Tuning a minibinder against methylmalonyl-CoA mutase

Target, methylmalonyl-CoA mutase from an unclassified Chloroflexota bacterium (possibly a single domain): MSDKHSAKTRILFSADETGHSMGYHVIASALTEAGLEVVLAGPQIPREIAEAAIQEDVDIIAYRIMAAHAPTVVSRLLATLKARGAEDIPIVVGGALLPPEVEQLKAMGISGIFPTGSPLPAVVQYFRDLSMKMPEKVGPPGA

Starting minibinder: SSKEKVAELIEKLIKAGKLSEESIKLLEEIKKLIEEASEELAEKYEKLLEVIIEKVNSPEYDEETRENIEEYLEIFYVSIVFNLELMNQ

Computed backbone of the complex, before any changes:
């Protein structure tokens, strides 16, 4: 049930590496086609992700981790978000995640975990489900 | 090779003079460890270092950026140690 003209759910889509990755843009394109707004941040250090998320007033952080130790970068991101009063922003983690990293991410409370090879429809559906749980927003004029 | 590029990027970071003495020691340790890595792993680290180099060279480089980079270098170190230990199992 929806007859609203609410603003789209806004996702900050960030990564740990320099990007010409087609997978990065394929996922962003699929999310956009699903009716979500994607802010492509490019490669960022965890504190930059937190700052951008607050500055852009995003609803969800999507963090693609291809090279770094994922639990460590996510732990820093969580701590920074908490210190800035933004710990309610859910984080979805994807990328080249090793099984011990996945288990550690789960123990840290990360529920949206999508290792490389995860089916694109499952990724998109997870973001849709998150969006449906969020409070309705009124977008800025001229959106 | 990616190992050679990683070593070159580490030298650039050290010579830039924008990082703490502790971080420079960490980079020297990373340079030693990369010699044991596969080319595939070195390629990943090359891409991480390119991000760090870009931020060090940013006109917006300040103390907060330095702190973020130095924290990220600790993560880089952890990532290498983790992957090298996995290789030795």
């Amino acid at each position: 049930m929806s007859d609203k003209h609410s603003a789209k759910t806004r996702i900050l889509f960030s990564a740990d590496e320099t990007g010409h990755s087609m997978g990065y843009h394929v996922i962003a394109s699929a999310l956009t086609e699903a009716g979500l707004e994607v802010v492509l941040a490019g490669p960022q250090i965890p504190r930059e992700i937190a700052e951008a998320a607050i500055q852009e007033d995003v609803d969800i952080i999507a963090y693609r981790i291809m090279a770094a130790h994922a639990p460590t970068v996510v732990s820093r991101l969580l701590a920074t978000l908490k210190a800035r009063g933004a710990e309610d922003i859910p984080i979805v983690v994807g990328g080249a995640l090793l099984p011990p990293e996945v288990e550690q991410l789960k123990a840290m409370g990360i529920s949206g975990i999508f290792p490389t090879g995860s089916p694109l429809p499952a990724v998109v559906q997870y973001f849709r489900d998150l969006s449906m749980k969020m409070p309705e927003k009124v977008g800025p004029p001229g959106a | 090779s990616s190992k050679e590029k990683v070593a070159e990027l580490i030298e650039k970071l050290i010579k830039a003079g924008k990082l703490s003495e502790e971080s420079i020691k960490l980079l020297e340790e990373i340079k030693k460890l990369i010699e044991e890595a596969s080319e595939e792993l070195a390629e990943k680290y090359e891409k991480l270092l390119e991000v760090i180099i870009e931020k060090v060279n940013s006109p917006e480089y300040d103390e907060e950026t330095r702190e973020n980079i130095e924290e990220y270098l600790e993560i880089f170190y952890v990532s290498i140690v983790f992957n090298l230990e996995l290789m030795n199992q």

The target site combined a charged helical patch (R47, E48 and nearby R76), a nonpolar stretch (I45, P46, V73) and loops at D16–T18, P43–I45 and M66–H69, with L98 and P100 alongside. The binder met it with helices 3 and 4. Every structure and every effect described here was computed rather than measured. Each variant was built on, and compared with, the current lead, initially the starting design.

1. S79→D gave a large loss in predicted affinity. Binder S79 had hydrogen-bonded to the backbone of target H69, and the variant could not be placed reliably on the target. Aspartate probably suited this spot poorly because it adds a charge and cannot donate a hydrogen bond as serine does.

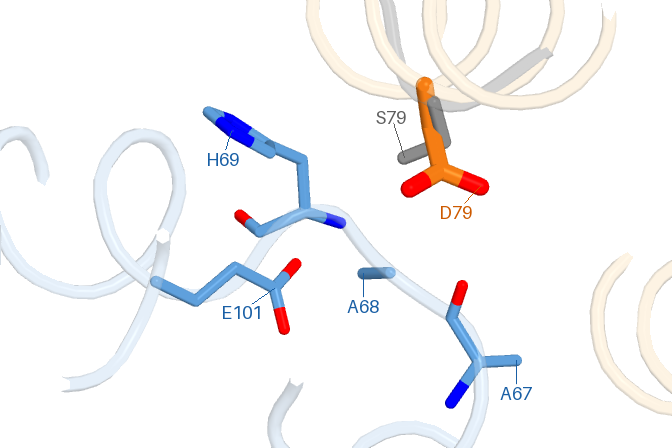
S79→D overlaid on the earlier pose near target A67, A68 and H69, with the old side chain gray, the new one orange and target residues blue. Here and below, any dashes link polar atoms that lie close in one sampled model; a bond that most other predictions lack is treated as absent in the text.

2. The binder bearing V51→E + K55→D was predicted to fall far short of the current lead. Binder V51 had packed against target E17 and P43, while K55 had hydrogen-bonded to the target's P43 backbone and formed a salt bridge with its E48. No dependable pose emerged. Both new acids would face target glutamates, so repulsion was a plausible cause.

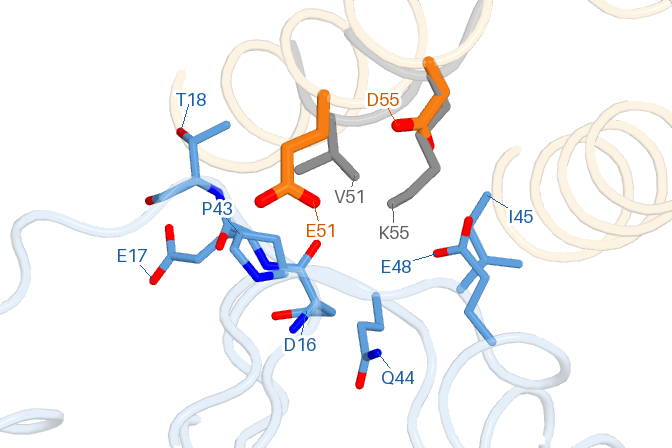
V51→E + K55→D overlaid on the earlier pose near target E17, P43 and E48.

3. After V78→I, the model showed a gain in affinity, and this variant became the current lead. Valine had grazed target H69 and T72, whereas isoleucine grazed only T72. The contacts did not explain the gain.

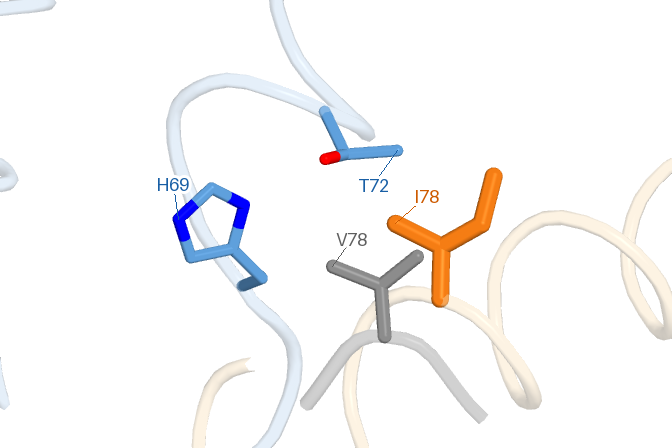
V78→I beside target H69 and T72.

4. In predicted binding, the T65→I + Y72→R + M87→A variant was severely impaired. Binder Y72 had packed on target I45 and P46, while T65 and M87 had made no lasting contact. With three changes and no trustworthy pose, the cause could not be assigned.

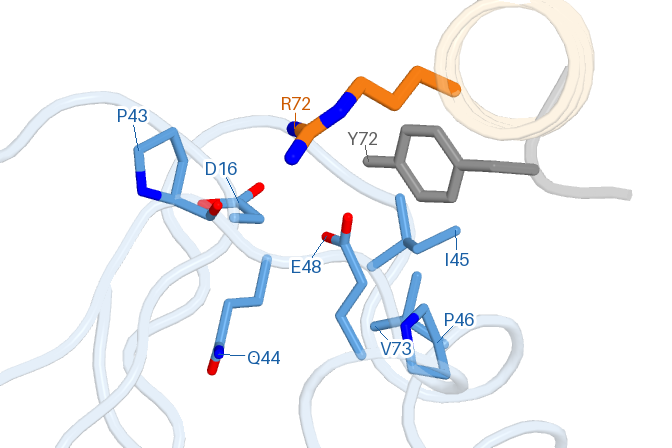
Y72→R near target P43, I45, P46 and E48.

5. The L48→F variant was computed to bind much more weakly. Leucine had packed on target D16, A67 and A68; phenylalanine kept only the alanines. Binder K55 also lost its hydrogen bond to the target's P43 backbone and its packing on target E48. In this setting, the larger ring seemed to disturb the seating of helix 3.

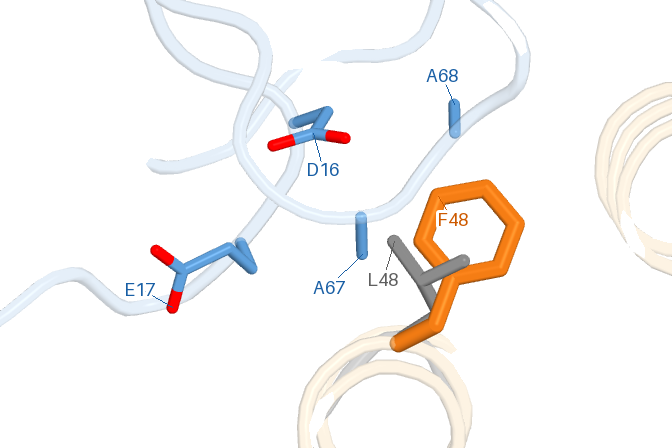
L48→F among target D16, E17, A67 and A68.

6. E43→S + F82→P brought a loss in predicted affinity. Binder position 43 made no stable contact either way. Proline still packed on target H69, as phenylalanine had, but binder S79 lost its hydrogen bond to that residue's backbone. Proline disrupts helical hydrogen bonding, so it may have distorted this part of helix 4.

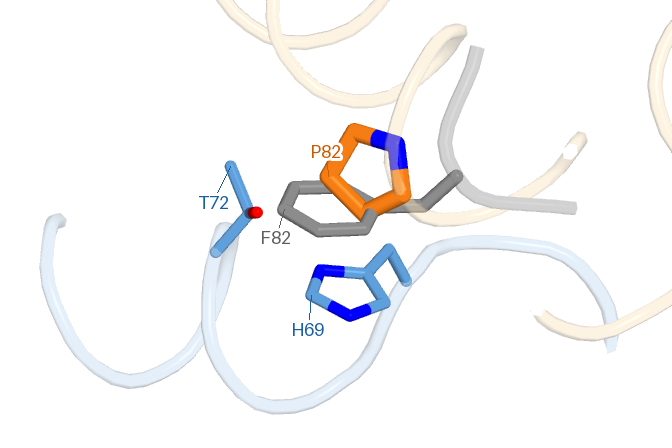
F82→P beside target H69 and T72.

7. The binder bearing E71→R + I75→V was predicted to underperform the current lead by a wide margin. Binder E71 had formed salt bridges with target R47 and R76, and I75 had packed on target T72 and R76. The variant's placement was uncertain. Arginine would set a positive charge between two others, and valine would offer less packing surface; either could have contributed.

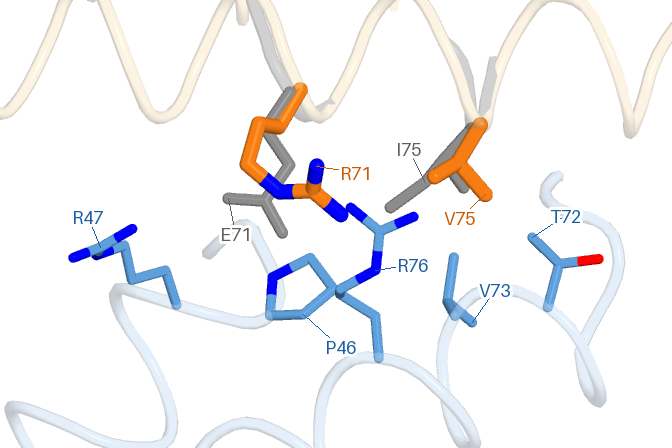
E71→R + I75→V overlaid on the earlier pose near target R47, T72, V73 and R76.

8. After K44→H + I78→L, modelled affinity fell. Histidine kept lysine's packing on target A67, added packing on target M66 and hydrogen-bonded to target E17. However, leucine lost isoleucine's light touch on target T72, and binder L48 came off target D16. New contacts alone did not ensure a better design.

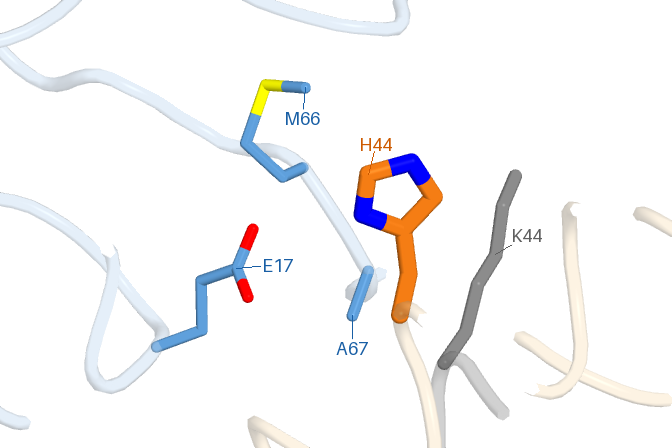
K44→H near target E17, M66 and A67.

9. Binding was predicted to improve greatly with L41→R + Y72→R, and both changes entered the current lead. Binder L41 had made no consistent contact, but R41 hydrogen-bonded to the backbone of target A67. Binder R72 kept tyrosine's packing on target I45, gave up P46, and added a hydrogen bond to the target's P43 backbone and a salt bridge with its E48. Arginine suits such a spot, with a stem for packing and a charged tip that donates hydrogen bonds. Binder K55 lost its own bond to P43, while binder N68 gained a hydrogen bond to target E48 and binder E74 a salt bridge with target R76. Neither change could claim sole credit, but Y72→R alone now seemed an unlikely explanation for variant 4.

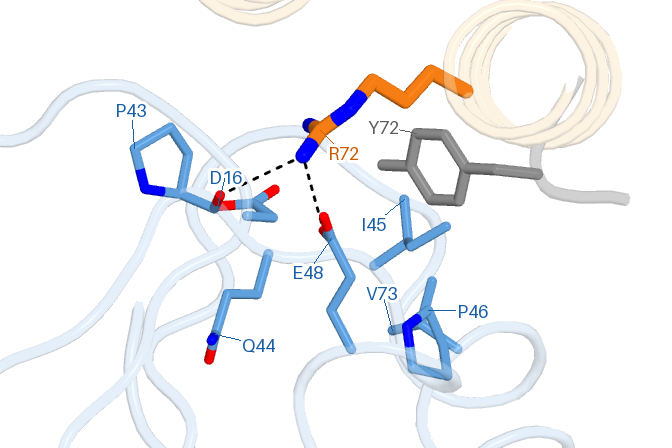
Y72→R among target P43, I45, P46 and E48.

10. All told, the Y45→R + L48→Q + E74→Q variant was expected to bind far more weakly. Binder R45 hydrogen-bonded to the backbone of target A67, which tyrosine had only brushed. But Q48 lost leucine's packing on target D16, and Q74 reduced the salt bridge with target R76 to a faint touch. Those losses, or removal of the tyrosine, may have outweighed the new bond.

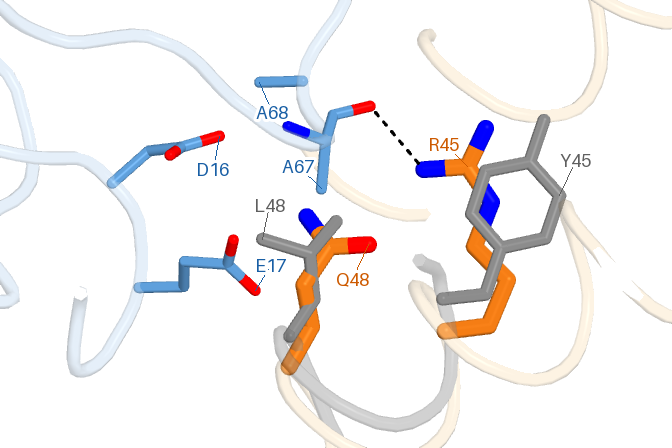
L48→Q and Y45→R near target D16, E17 and A67.

11. K47→D + L48→Y left predicted affinity about level, and the current lead stayed. Tyrosine preserved leucine's packing on target D16 and A67. Aspartate still packed on target E17, now like charge against like, and added packing on target G19 and a hydrogen bond to target H20. Binder K44 gained packing on target M66 and A96, but salt bridges to target E48 (from binder K55) and R76 (from binder E71) vanished. Gains and losses apparently cancelled.

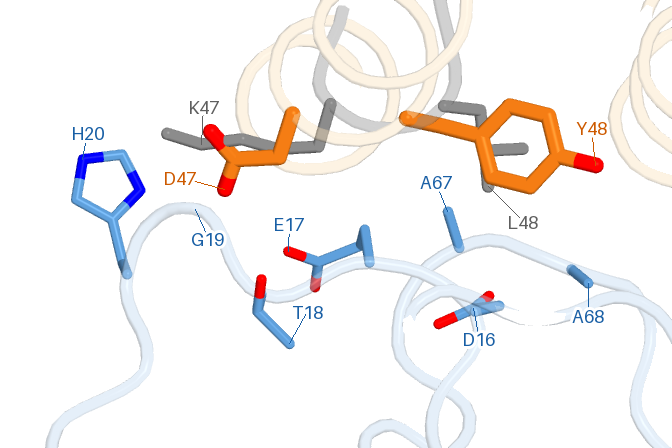
L48→Y and K47→D near target D16, E17, G19, H20 and A67.

12. The binder bearing L48→F alone, now on the lead with R41 and R72, was predicted to perform far worse. Leucine had packed on target D16 and A67, and the variant found no convincing pose. As in variant 5, phenylalanine seemed hard to accommodate with its neighbours unchanged.

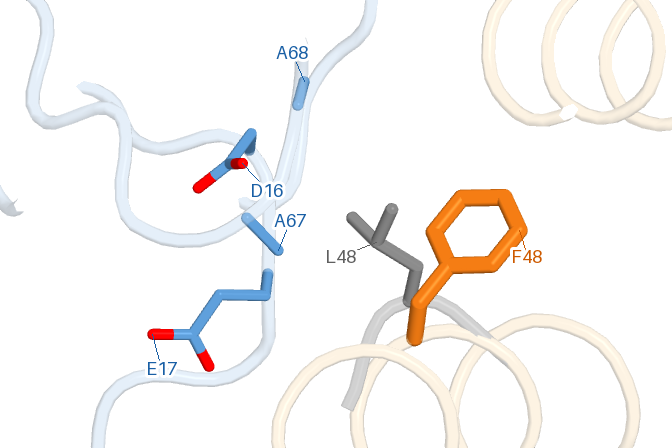
L48→F overlaid on the earlier pose near target D16, A67 and A68.

13. After R41→K + E74→N + L86→E, computed affinity declined. Lysine lost arginine's hydrogen bond to the target's A67 backbone, and asparagine replaced the salt bridge with target R76 by a hydrogen bond. Glutamate abandoned leucine's packing on target L98 and P100 and sat near the like-charged target E101. Each change offered a plausible cost.

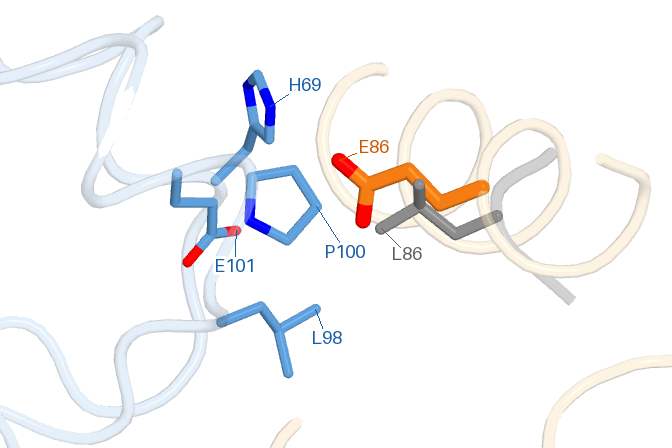
L86→E near target L98, P100 and E101.

14. Predicted binding was badly impaired in the K44→Y + V51→P + E71→D variant. The binder shifted on the target. Tyrosine packed on target E17 instead of A67, and proline lost valine's packing on target E17 and P43. The shorter aspartate kept the salt bridge with target R47 but no longer reached target R76 or I45. Binder R41 also left the target's A67 backbone for E17. A proline within helix 3 may have driven the shift.

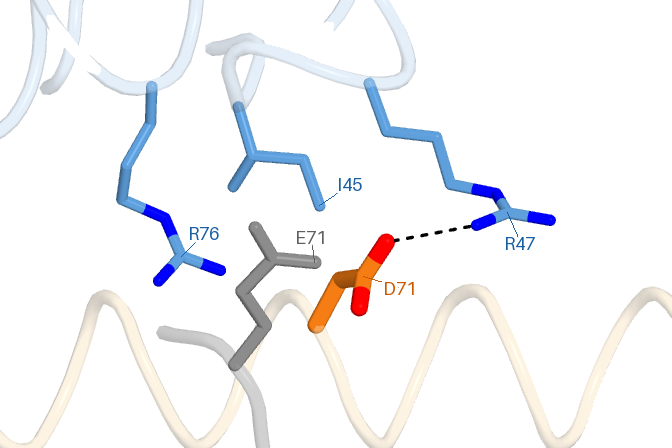
E71→D near target I45, R47 and R76.

15. The N68→Q variant was modelled as binding much more weakly. Binder N68 had hydrogen-bonded to target E48, and no reliable pose survived the change. Glutamine carries the same amide one carbon farther out, which suggested that reach mattered here as well as chemistry.

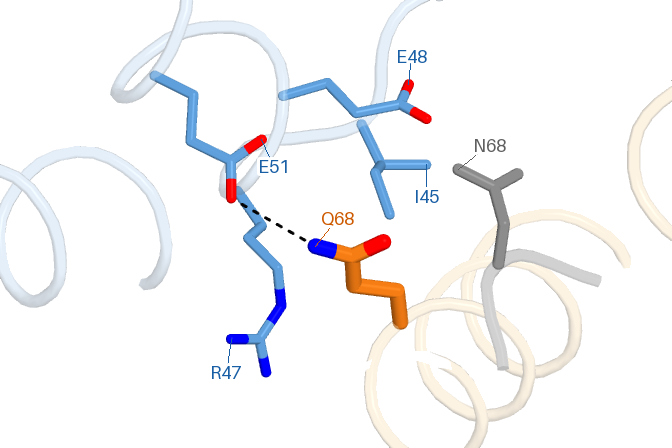
N68→Q near target I45, R47 and E48.

16. Y45→L produced a steep drop in predicted affinity. Binder Y45 had only skimmed target A67, yet the variant could not be positioned with confidence. So slight a contact did not explain the loss; the ring may instead have supported the binder's own structure.

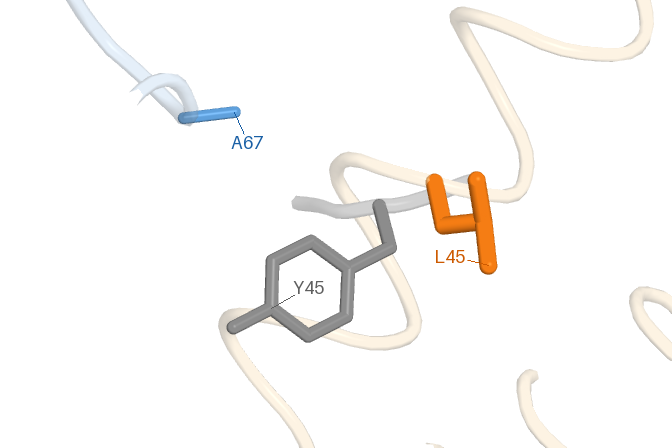
Y45→L overlaid on the earlier pose near target A67.

17. The binder bearing E74→Y + I75→V was predicted to trail the current lead by far. Tyrosine packed on target R76 but gave up the salt bridge. Isoleucine had packed on target I45 and V73, whereas valine just reached target A68 and V73. Lost charge pairing and thinner nonpolar packing were both plausible causes.

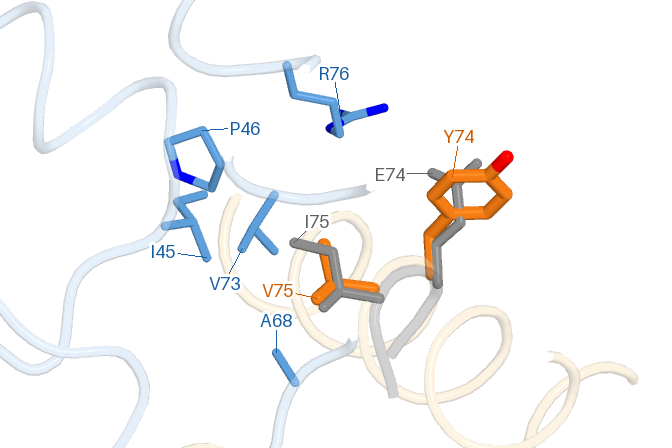
I75→V and E74→Y near target I45, A68, V73 and R76.

18. After K47→N + L48→F + L86→Y, predicted affinity rose, and all three changes joined the current lead. Each kept its predecessor's target partners: N47 packed on E17, F48 on D16 and A67, and Y86 on L98 and P100. Binder K44 gained packing on target M66 and A96, and binder E64 a salt bridge with target R47, while binder K55 lost its bridge to target E48. Since L48→F alone had twice fared badly, its companions evidently mattered. As in variant 11, a shorter residue at binder position 47 may have helped accommodate a ring at 48, although Y86 could also have supplied the gain.

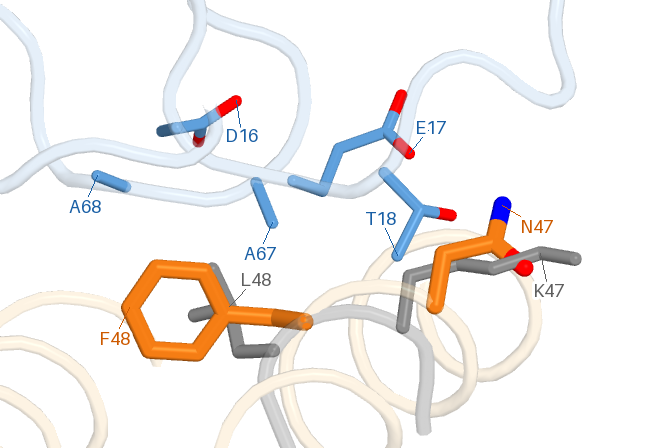
L48→F and K47→N near target D16, E17 and A67.

19. In modelled binding, the Y45→L variant of this lead was strongly impaired. Leucine lost tyrosine's marginal contact with target A67. Binder K44 left target M66, A67 and A96 for a salt bridge with target E17, and binder E64 came close to the like-charged target E51. Together with variant 16, this suggested that Y45 helped hold its neighbours in place.

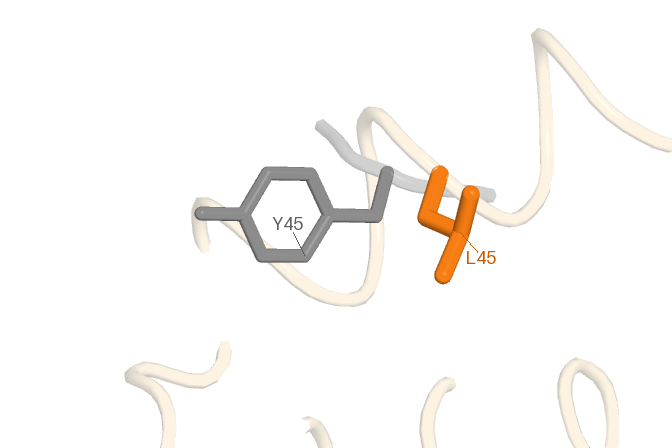
Y45→L, with the old binder overlaid on the new pose and no target residue near enough to draw.

The best design overall was variant 18, carrying L41→R + K47→N + L48→F + Y72→R + V78→I + L86→Y. Its modelled interface was confident, and it was predicted to bind far better than the starting design.

Final sequence: SSKEKVAELIEKLIKAGKLSEESIKLLEEIKKLIEEASEERAEKYENFLEVIIEKVNSPEYDEETRENIEERLEIFYISIVFNLEYMNQ

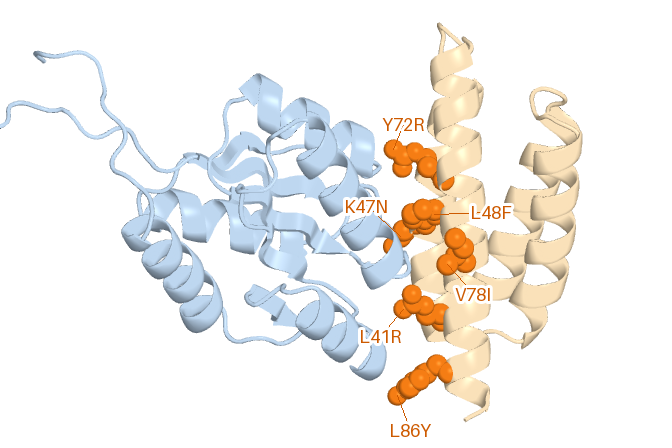
The final complex, with the target pale blue, the binder pale orange and side chains that differ from the start as orange spheres.

On binder helix 3, the predictions favored close packing against the target's loops: K44 on M66, A67 and A96, a leucine or ring at 48 on D16 and A67, and V51 on E17, T18 and P43. A ring at 48 was tolerated only in variants that also shortened K47. Binder R41 reached the target's A67 backbone, and Y45 was worth keeping despite its scant contact.

On helix 4, they favored matching charges: binder E64 and E71 opposite target R47, E74 opposite target R76, and R72 opposite target E48 and the P43 backbone. Short polar side chains served at binder N68 and S79, bonding to target E48 and the H69 backbone. Nonpolar or aromatic residues completed the face, with binder I75 on target I45 and V73, I78 on T72, F82 on H69, and Y86 on L98 and P100.

The predictions disfavored aspartate at binder position 79, glutamine at 68, leucine at 45 and phenylalanine at 48 as a lone change. Less directly, since these came in combinations, they argued against prolines in the contact helices, acids at 51, 55 or 86, valine at 75, and replacing the glutamates at 71 and 74.